Side chain replacements in a minibinder for a bacterial SRPBCC protein

The target is a bacterial ligand-binding SRPBCC domain-containing protein. Its site combines a stretch of helix and loop with a helical surface near the C-terminus. All structures and binding outcomes here are computed, not measured.

Target sequence: MPVIYLETLIAAPAARCFDLSRSIDLHQLSTAATQETAVAGITEGLINLNQEVTWRAKHFGIWQHLTSKITAFERPTYFVDEMVQGSFRRFHHTHSFKYNNELTTMQDIFDYTSPLGILGKLADKLFLKKYMTQLLQQRNLVIKAYAESERWQEVLPQE

Starting minibinder, 65 residues: QTREEILARIKEIVEKIAKNAEDEEEFALLSIAKGLQERALAGQNLKKTLKAAEFVLGMFEKHKQ

Folding the sequences together gives this model.
Amino acid sequence: MPVIYLETLIAAPAARCFDLSRSIDLHQLSTAATQETAVAGITEGLINLNQEVTWRAKHFGIWQHLTSKITAFERPTYFVDEMVQGSFRRFHHTHSFKYNNELTTMQDIFDYTSPLGILGKLADKLFLKKYMTQLLQQRNLVIKAYAESERWQEVLPQE
Amino acid sequence: QTREEILARIKEIVEKIAKNAEDEEEFALLSIAKGLQERALAGQNLKKTLKAAEFVLGMFEKHKQ
Repeated sequence: MPVIYLETLIAAPAARCFDLSRSIDLHQLSTAATQETAVAGITEGLINLNQEVTWRAKHFGIWQHLTSKITAFERPTYFVDEMVQGSFRRFHHTHSFKYNNELTTMQDIFDYTSPLGILGKLADKLFLKKYMTQLLQQRNLVIKAYAESERWQEVLPQE
Repeated sequence: QTREEILARIKEIVEKIAKNAEDEEEFALLSIAKGLQERALAGQNLKKTLKAAEFVLGMFEKHKQ
């Protein structure tokens, strides 16, 4: 089963990084390359424990739907989303945040099972894993840029 | 700002990034900018899409230094 591990260093508080990572609005910006749009469930704002969102996105020229749910949530330390319905057989995505010395270490552990079973096993290692890694990296680039600038205020509730 | 002015600006942003992109991060920004252009051509949230495209250009320019 493929596991993608990413680590991103962000010069911002953990709570800010945590909230940006669960923003439906910022996710749609960060995944513009696949035209990802929230079409059901929580379609704007910040997603919370036990809430779901259905994403419509274009992959390899084909529009697909994926419903994910927040299944674990401990602000600002970590949260988990898991697939309810979609093109994977399953996925489990852990987002964790540790703040130390003015830096937040944001870690992503994306554990999934491909839709093609045994026939797709080698393709998972050579193609799908690389593709998904690139999508997650694009997402994290945007989160980091928003967190480290004043732009996070456009996405998160003001005080 | 008219629809045509917004589309022209987003096209300009995509072209600037495409002309000058050199590393993996810059190509990632190009991919995002092209996606924003597709959203704008489809008429989706034009003002919000322009604001996002301008932010992507800013990210690119900061990285390019």

The site includes target residues Q28 to T37 and a surface bearing Q138, L141, A145, Y146, R151 and E154. The binder faces it with helices 2 and 3. Each candidate makes replacements in the reference, the best binder so far, which is initially the starting design.

Would the candidate with F to M at position 55 bind better or worse than the reference?

Result: Far worse, by prediction. In helix 3, F55 rests against target A145, Y146 and R151, whereas the methionine candidate has no reliable placement. A flexible chain probably cannot stand in for the broad, rigid ring.

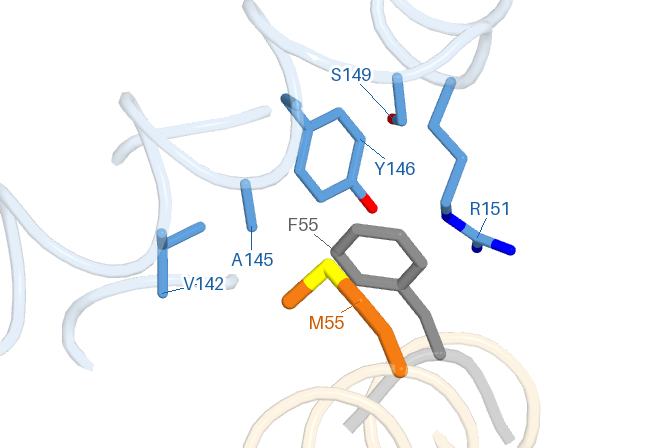
F to M at position 55, with the old side chain gray, the new one orange, and target residues including A145, Y146 and R151 blue. Dashes in these pictures mark polar contacts in a single prediction; the text follows the consensus of the predictions, so the two can differ.

What does G to K at position 35 do to binding?

Result: It greatly impairs predicted binding. G35, in helix 2, makes a backbone hydrogen bond to target Q35. Lysine leaves the pose uncertain, perhaps because so close an approach allows little room for a side chain.

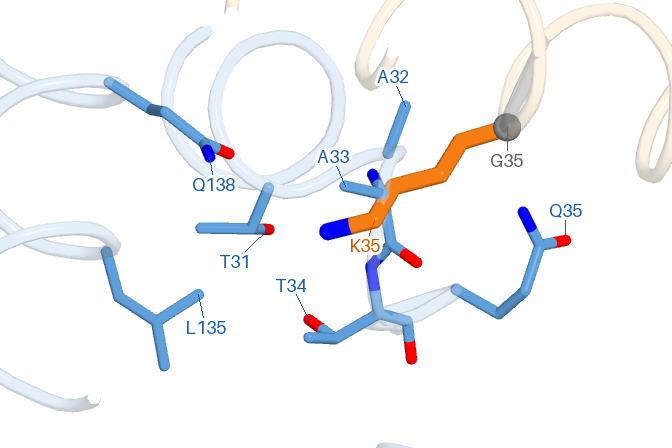
G to K at position 35, overlaid on the reference pose near target A32 and Q35.

Are L to D at position 36 and R to I at position 39 together expected to increase affinity?

Result: No; a decrease is expected. Binder L36 lies against target L29 and A32, while R39 touches A32 and hydrogen bonds to the target backbone at Q28 and E36. The candidate docks unconvincingly, and either replacement could be responsible.

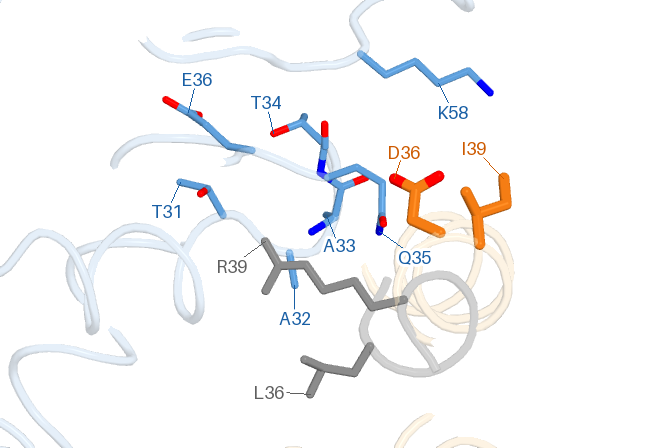
L to D at position 36 and R to I at position 39, overlaid on the reference pose near target A32 and E36.

Would the candidate with E to F at position 25 bind the target better or worse than the reference?

Result: Much worse in the model. Binder E25 leans on target L141. Although phenylalanine might seem a natural partner for leucine, no dependable complex emerges, and the contacts do not explain why.

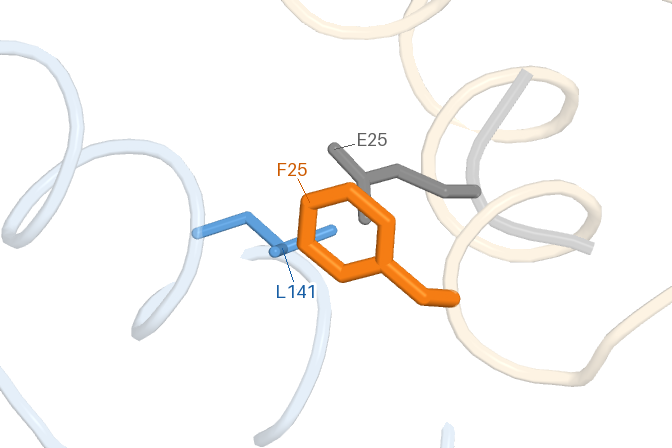
E to F at position 25, beside target L141.

What effect does A to G at position 28 have on binding?

Result: It enhances predicted binding, and this candidate becomes the reference. In helix 2, A28 grazes target Q138 and L141; glycine grazes only Q138. Elsewhere, binder K48 loses its salt bridge to target D25. Removing the methyl group may let the helix settle differently, though the contacts show no clear source of the gain.

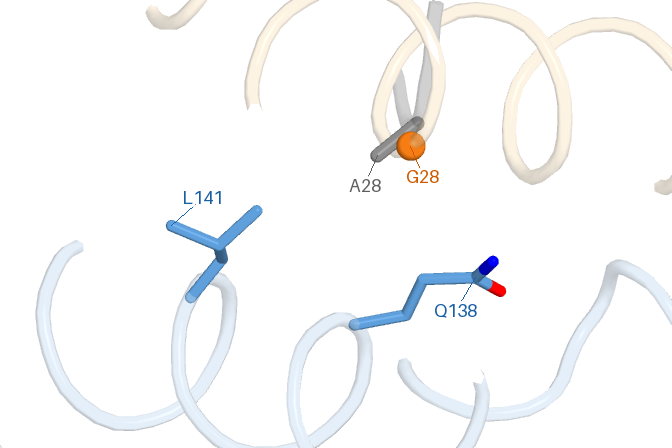
A to G at position 28, beside target Q138 and L141.

Is R to K at position 39 expected to increase affinity?

Result: No; a large decrease is expected. Lysine keeps the charge but gives no trustworthy pose. Its amine probably cannot reproduce the hydrogen bonds from arginine's broad guanidinium group to the backbone of target Q28 and E36.

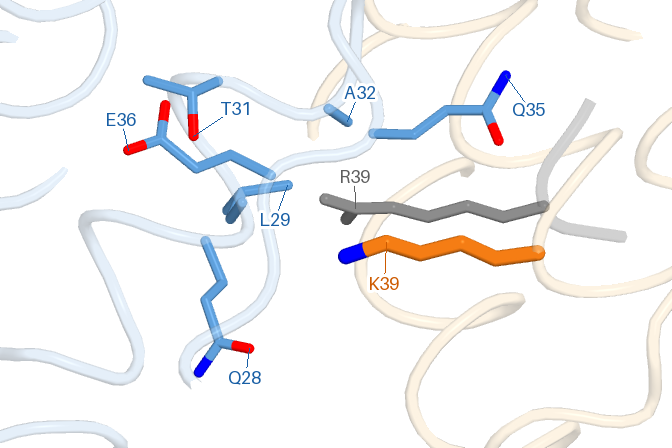
R to K at position 39, near target Q28, A32 and E36.

Would the candidate with G to N at position 35 bind better or worse?

Result: Far worse, as computed. The docking becomes doubtful, and with it the backbone hydrogen bond to target Q35. Asparagine is smaller than lysine, suggesting that even moderate bulk crowds this spot.

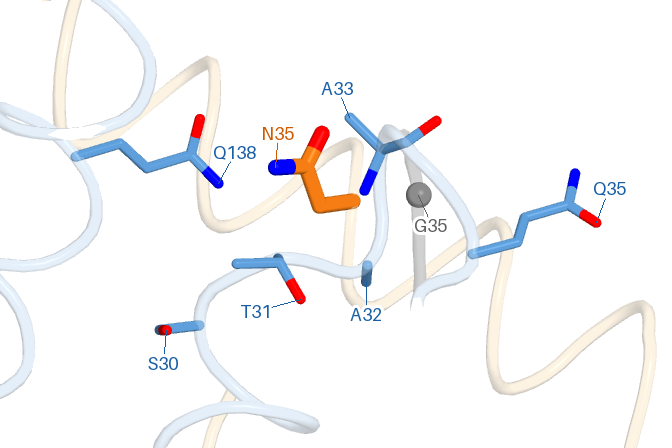
G to N at position 35, near target A32, Q35 and Q138.

What does L to P at binder position 29 do to binding?

Result: It severely impairs modelled binding. This leucine only brushes target L141, yet proline leaves the binder without a settled placement. Proline lacks a backbone amide hydrogen and probably distorts helix 2.

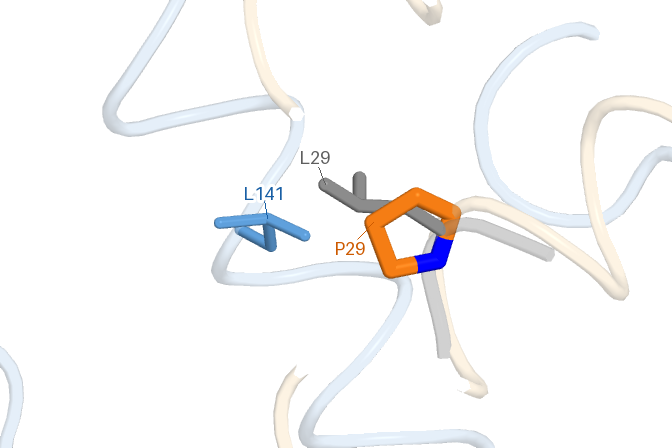
L to P at binder position 29, beside target L141.

Is R to L at position 39 expected to raise affinity?

Result: No; a steep drop is expected, with no clear binding mode. Leucine could in principle cover target A32 as arginine does, but its side chain cannot hydrogen bond to the target backbone.

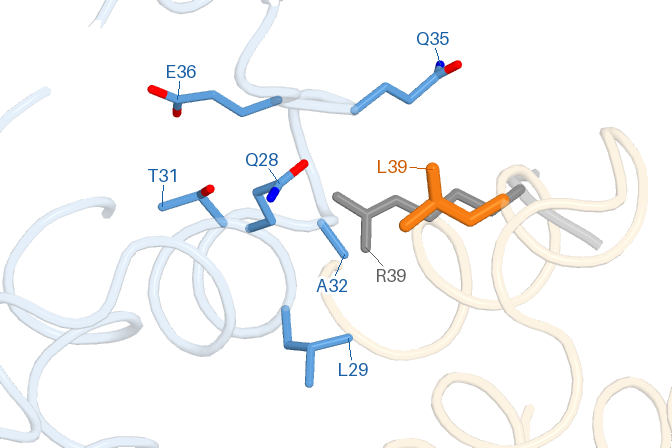
R to L at position 39, with target Q28, A32 and E36.

With K to H at position 51, would the candidate bind better or worse than the reference?

Result: Far better, by prediction, and the replacement is carried forward. In helix 3, K51 contacts target R151 and forms a salt bridge with E154. Histidine sits against both and hydrogen bonds to E154. Its compact, largely neutral ring may fit more snugly while avoiding repulsion from the positive R151.

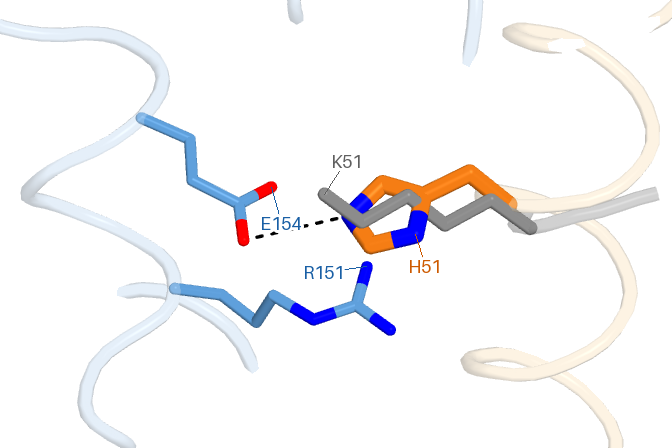
K to H at position 51, beside target R151 and E154.

How does R to F at position 39 affect binding?

Result: It sharply impairs computed binding, and the placement becomes unreliable. Phenylalanine is flat like the guanidinium group but offers no hydrogen bond donors to target Q28 and E36, so bulk and flatness appear insufficient.

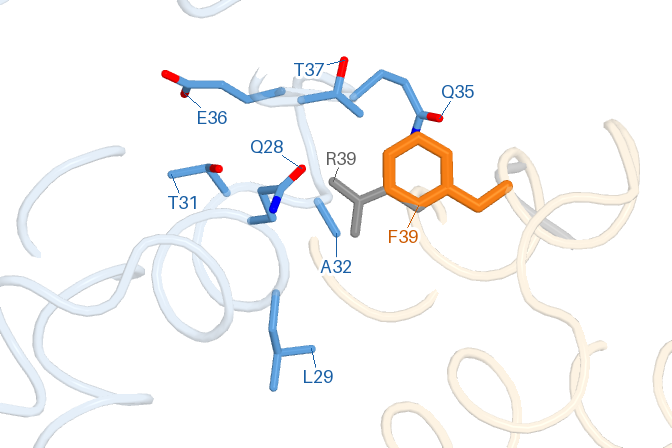
R to F at position 39, overlaid on the reference pose near target Q28, A32 and E36.

Are L to V at binder position 29 and A to N at position 52 together expected to increase affinity?

Result: Yes, an increase is expected, and both enter the reference. Binder L29 has no consistent target contact in the preceding reference, whereas valine lightly touches target L141. In helix 3, asparagine meets target L29 as alanine does, possibly filling the space more fully. Neither replacement can be credited alone.

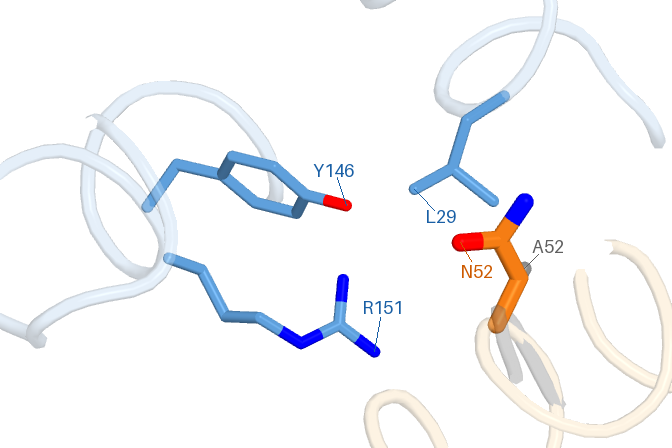
A to N at position 52, near target L29, Y146 and R151.

Would the candidate with N to Q at position 52 bind better or worse?

Result: Much worse in the model. Binder N52 nestles against target L29, while glutamine yields no convincing complex. Both carry an amide, so the extra methylene probably makes the side chain too long.

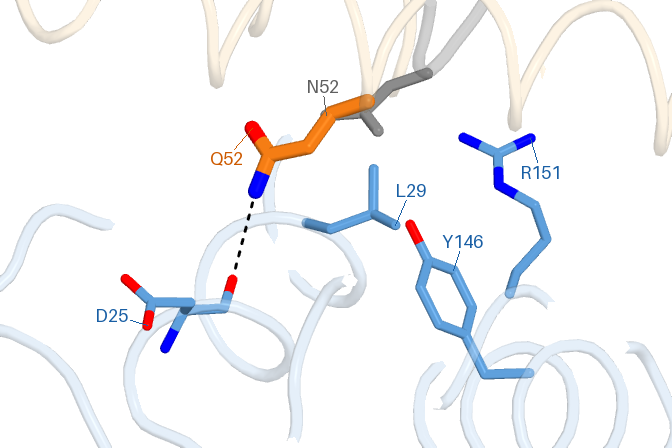
N to Q at position 52, near target D25, L29, Y146 and R151.

What do R to P at position 39 and F to L at position 55 together do to binding?

Result: They greatly impair predicted binding. The binder adopts another pose, where proline makes no lasting target contact and leucine skims target K121 and L122 instead of meeting A145, Y146 and R151. Lost hydrogen bonds, helix strain and the missing ring could all contribute.

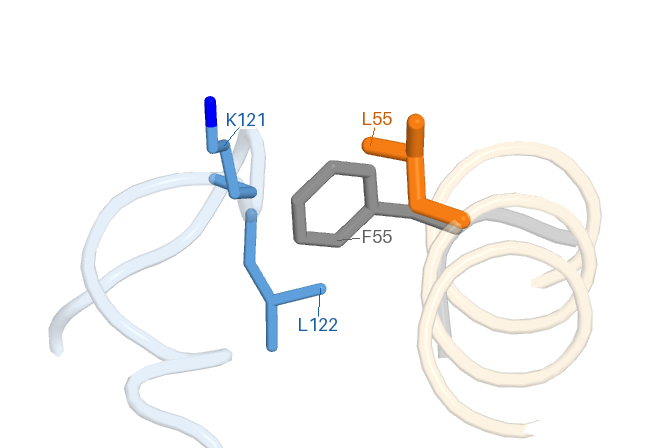
F to L at position 55 near target K121 and L122, with the reference binder overlaid on the new pose.

Is F to L at position 55 alone expected to increase affinity?

Result: No; a large decrease is expected. Even with binder R39 intact, the docking is uncertain. Leucine, like methionine, is hydrophobic, which suggests that target A145, Y146 and R151 favor an aromatic face in particular.

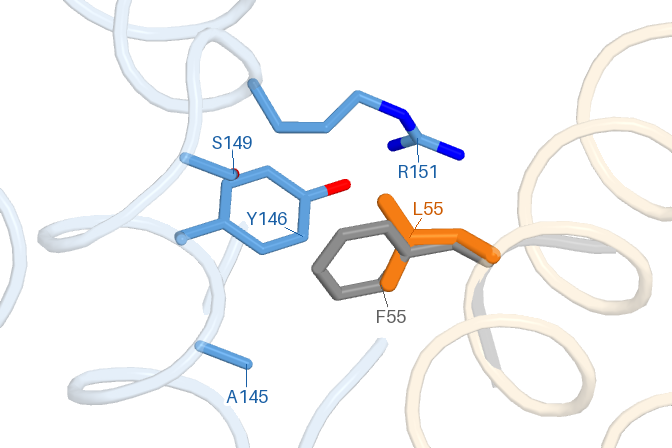
F to L at position 55, overlaid on the reference pose near target A145, Y146 and R151.

Would the candidate carrying R to E at position 39 bind the target better or worse than the reference?

Result: Far worse, as computed, with no dependable pose. Glutamate puts a negative charge where arginine donates hydrogen bonds, and the backbone oxygens of target Q28 and E36 probably repel it.

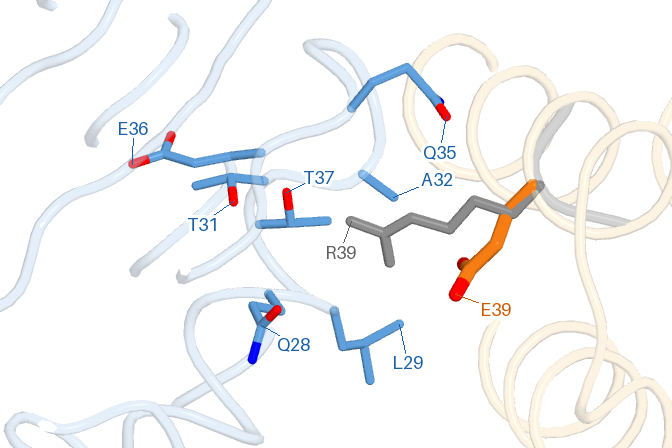
R to E at position 39, overlaid on the reference pose near target Q28 and E36.

How do I to K at position 32 and E to H at position 38 together affect binding?

Result: They severely impair modelled binding. In helix 2, I32 rests on target Q138 and E38 on target Q35, but the candidate cannot be placed reliably. Burying lysine's charge may be costly, although its effect cannot be separated from histidine's.

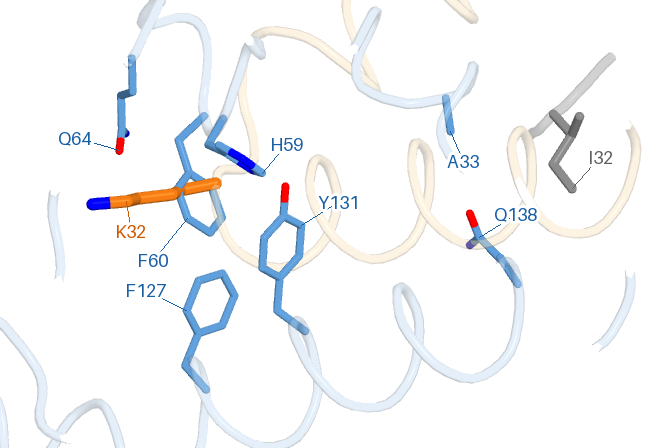
I to K at position 32, overlaid on the reference pose with target A33, F60, Y131 and Q138.

Are G to T at position 35 and R to S at position 39 together expected to raise affinity?

Result: No; a steep drop is expected, and the binding mode is unclear. Branched threonine may crowd the backbone contact with target Q35, while serine is probably too short to span target Q28 and E36. Their separate shares are unknown.

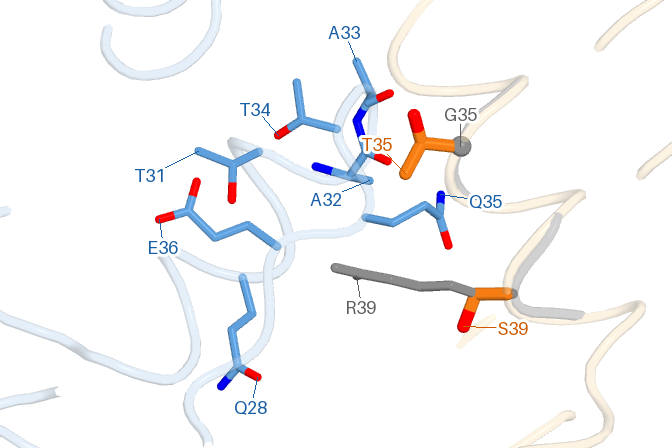
G to T at position 35 and R to S at position 39, overlaid on the reference pose near target Q28, Q35 and E36.

Would the candidate with R to A at position 39 bind better or worse?

Result: Far worse, by prediction. Alanine sustains none of arginine's contacts with target Q28, A32 and E36. Binder H51 also loses a backbone hydrogen bond to target R151, suggesting that R39 helps seat the whole binder.

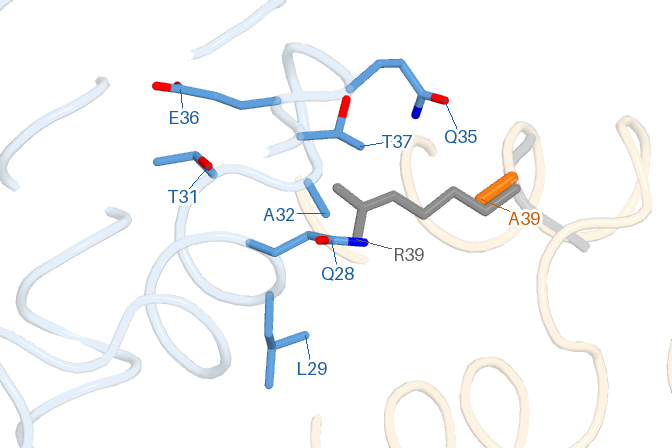
R to A at position 39, near target Q28, A32 and E36.

The best design carries A to G at position 28, L to V at position 29, K to H at position 51 and A to N at position 52. It is predicted to bind far better than the start, with a confidently modelled interface.

Final sequence: QTREEILARIKEIVEKIAKNAEDEEEFGVLSIAKGLQERALAGQNLKKTLHNAEFVLGMFEKHKQ

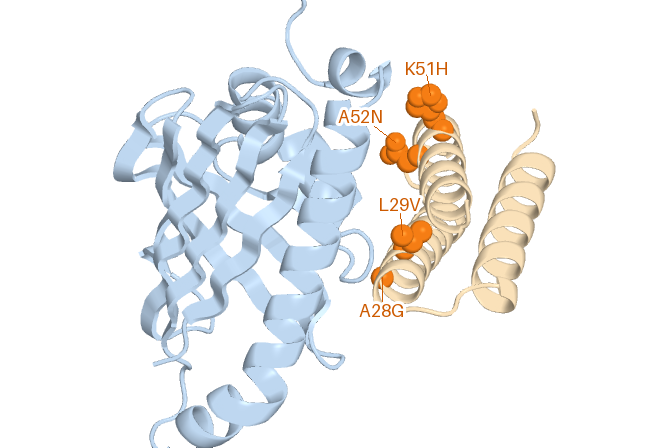
The final complex, with the target pale blue, the binder pale orange, and side chains that differ from the start as orange spheres.

On binder helix 2, the predictions favor arginine at 39 to hydrogen bond with the target backbone, and glycine at 35 to approach target Q35. Glycine is also preferred to alanine at 28. Around these, hydrophobic L36 covers target L29 and A32, while binder E25, I32 and E38 meet target L141, Q138 and Q35, respectively.

On helix 3, they favor an aromatic ring at 55 against target A145, Y146 and R151, histidine at 51 beside target R151 and E154, and a short side chain at 52, where asparagine does well in combination with binder V29. Binder M59 adds nonpolar contact with target L141, V142 and A145. The predictions argue against replacing R39, even with lysine, and against added bulk at 35, aliphatic chains at 55, glutamine at 52, phenylalanine at 25 and proline within helix 2.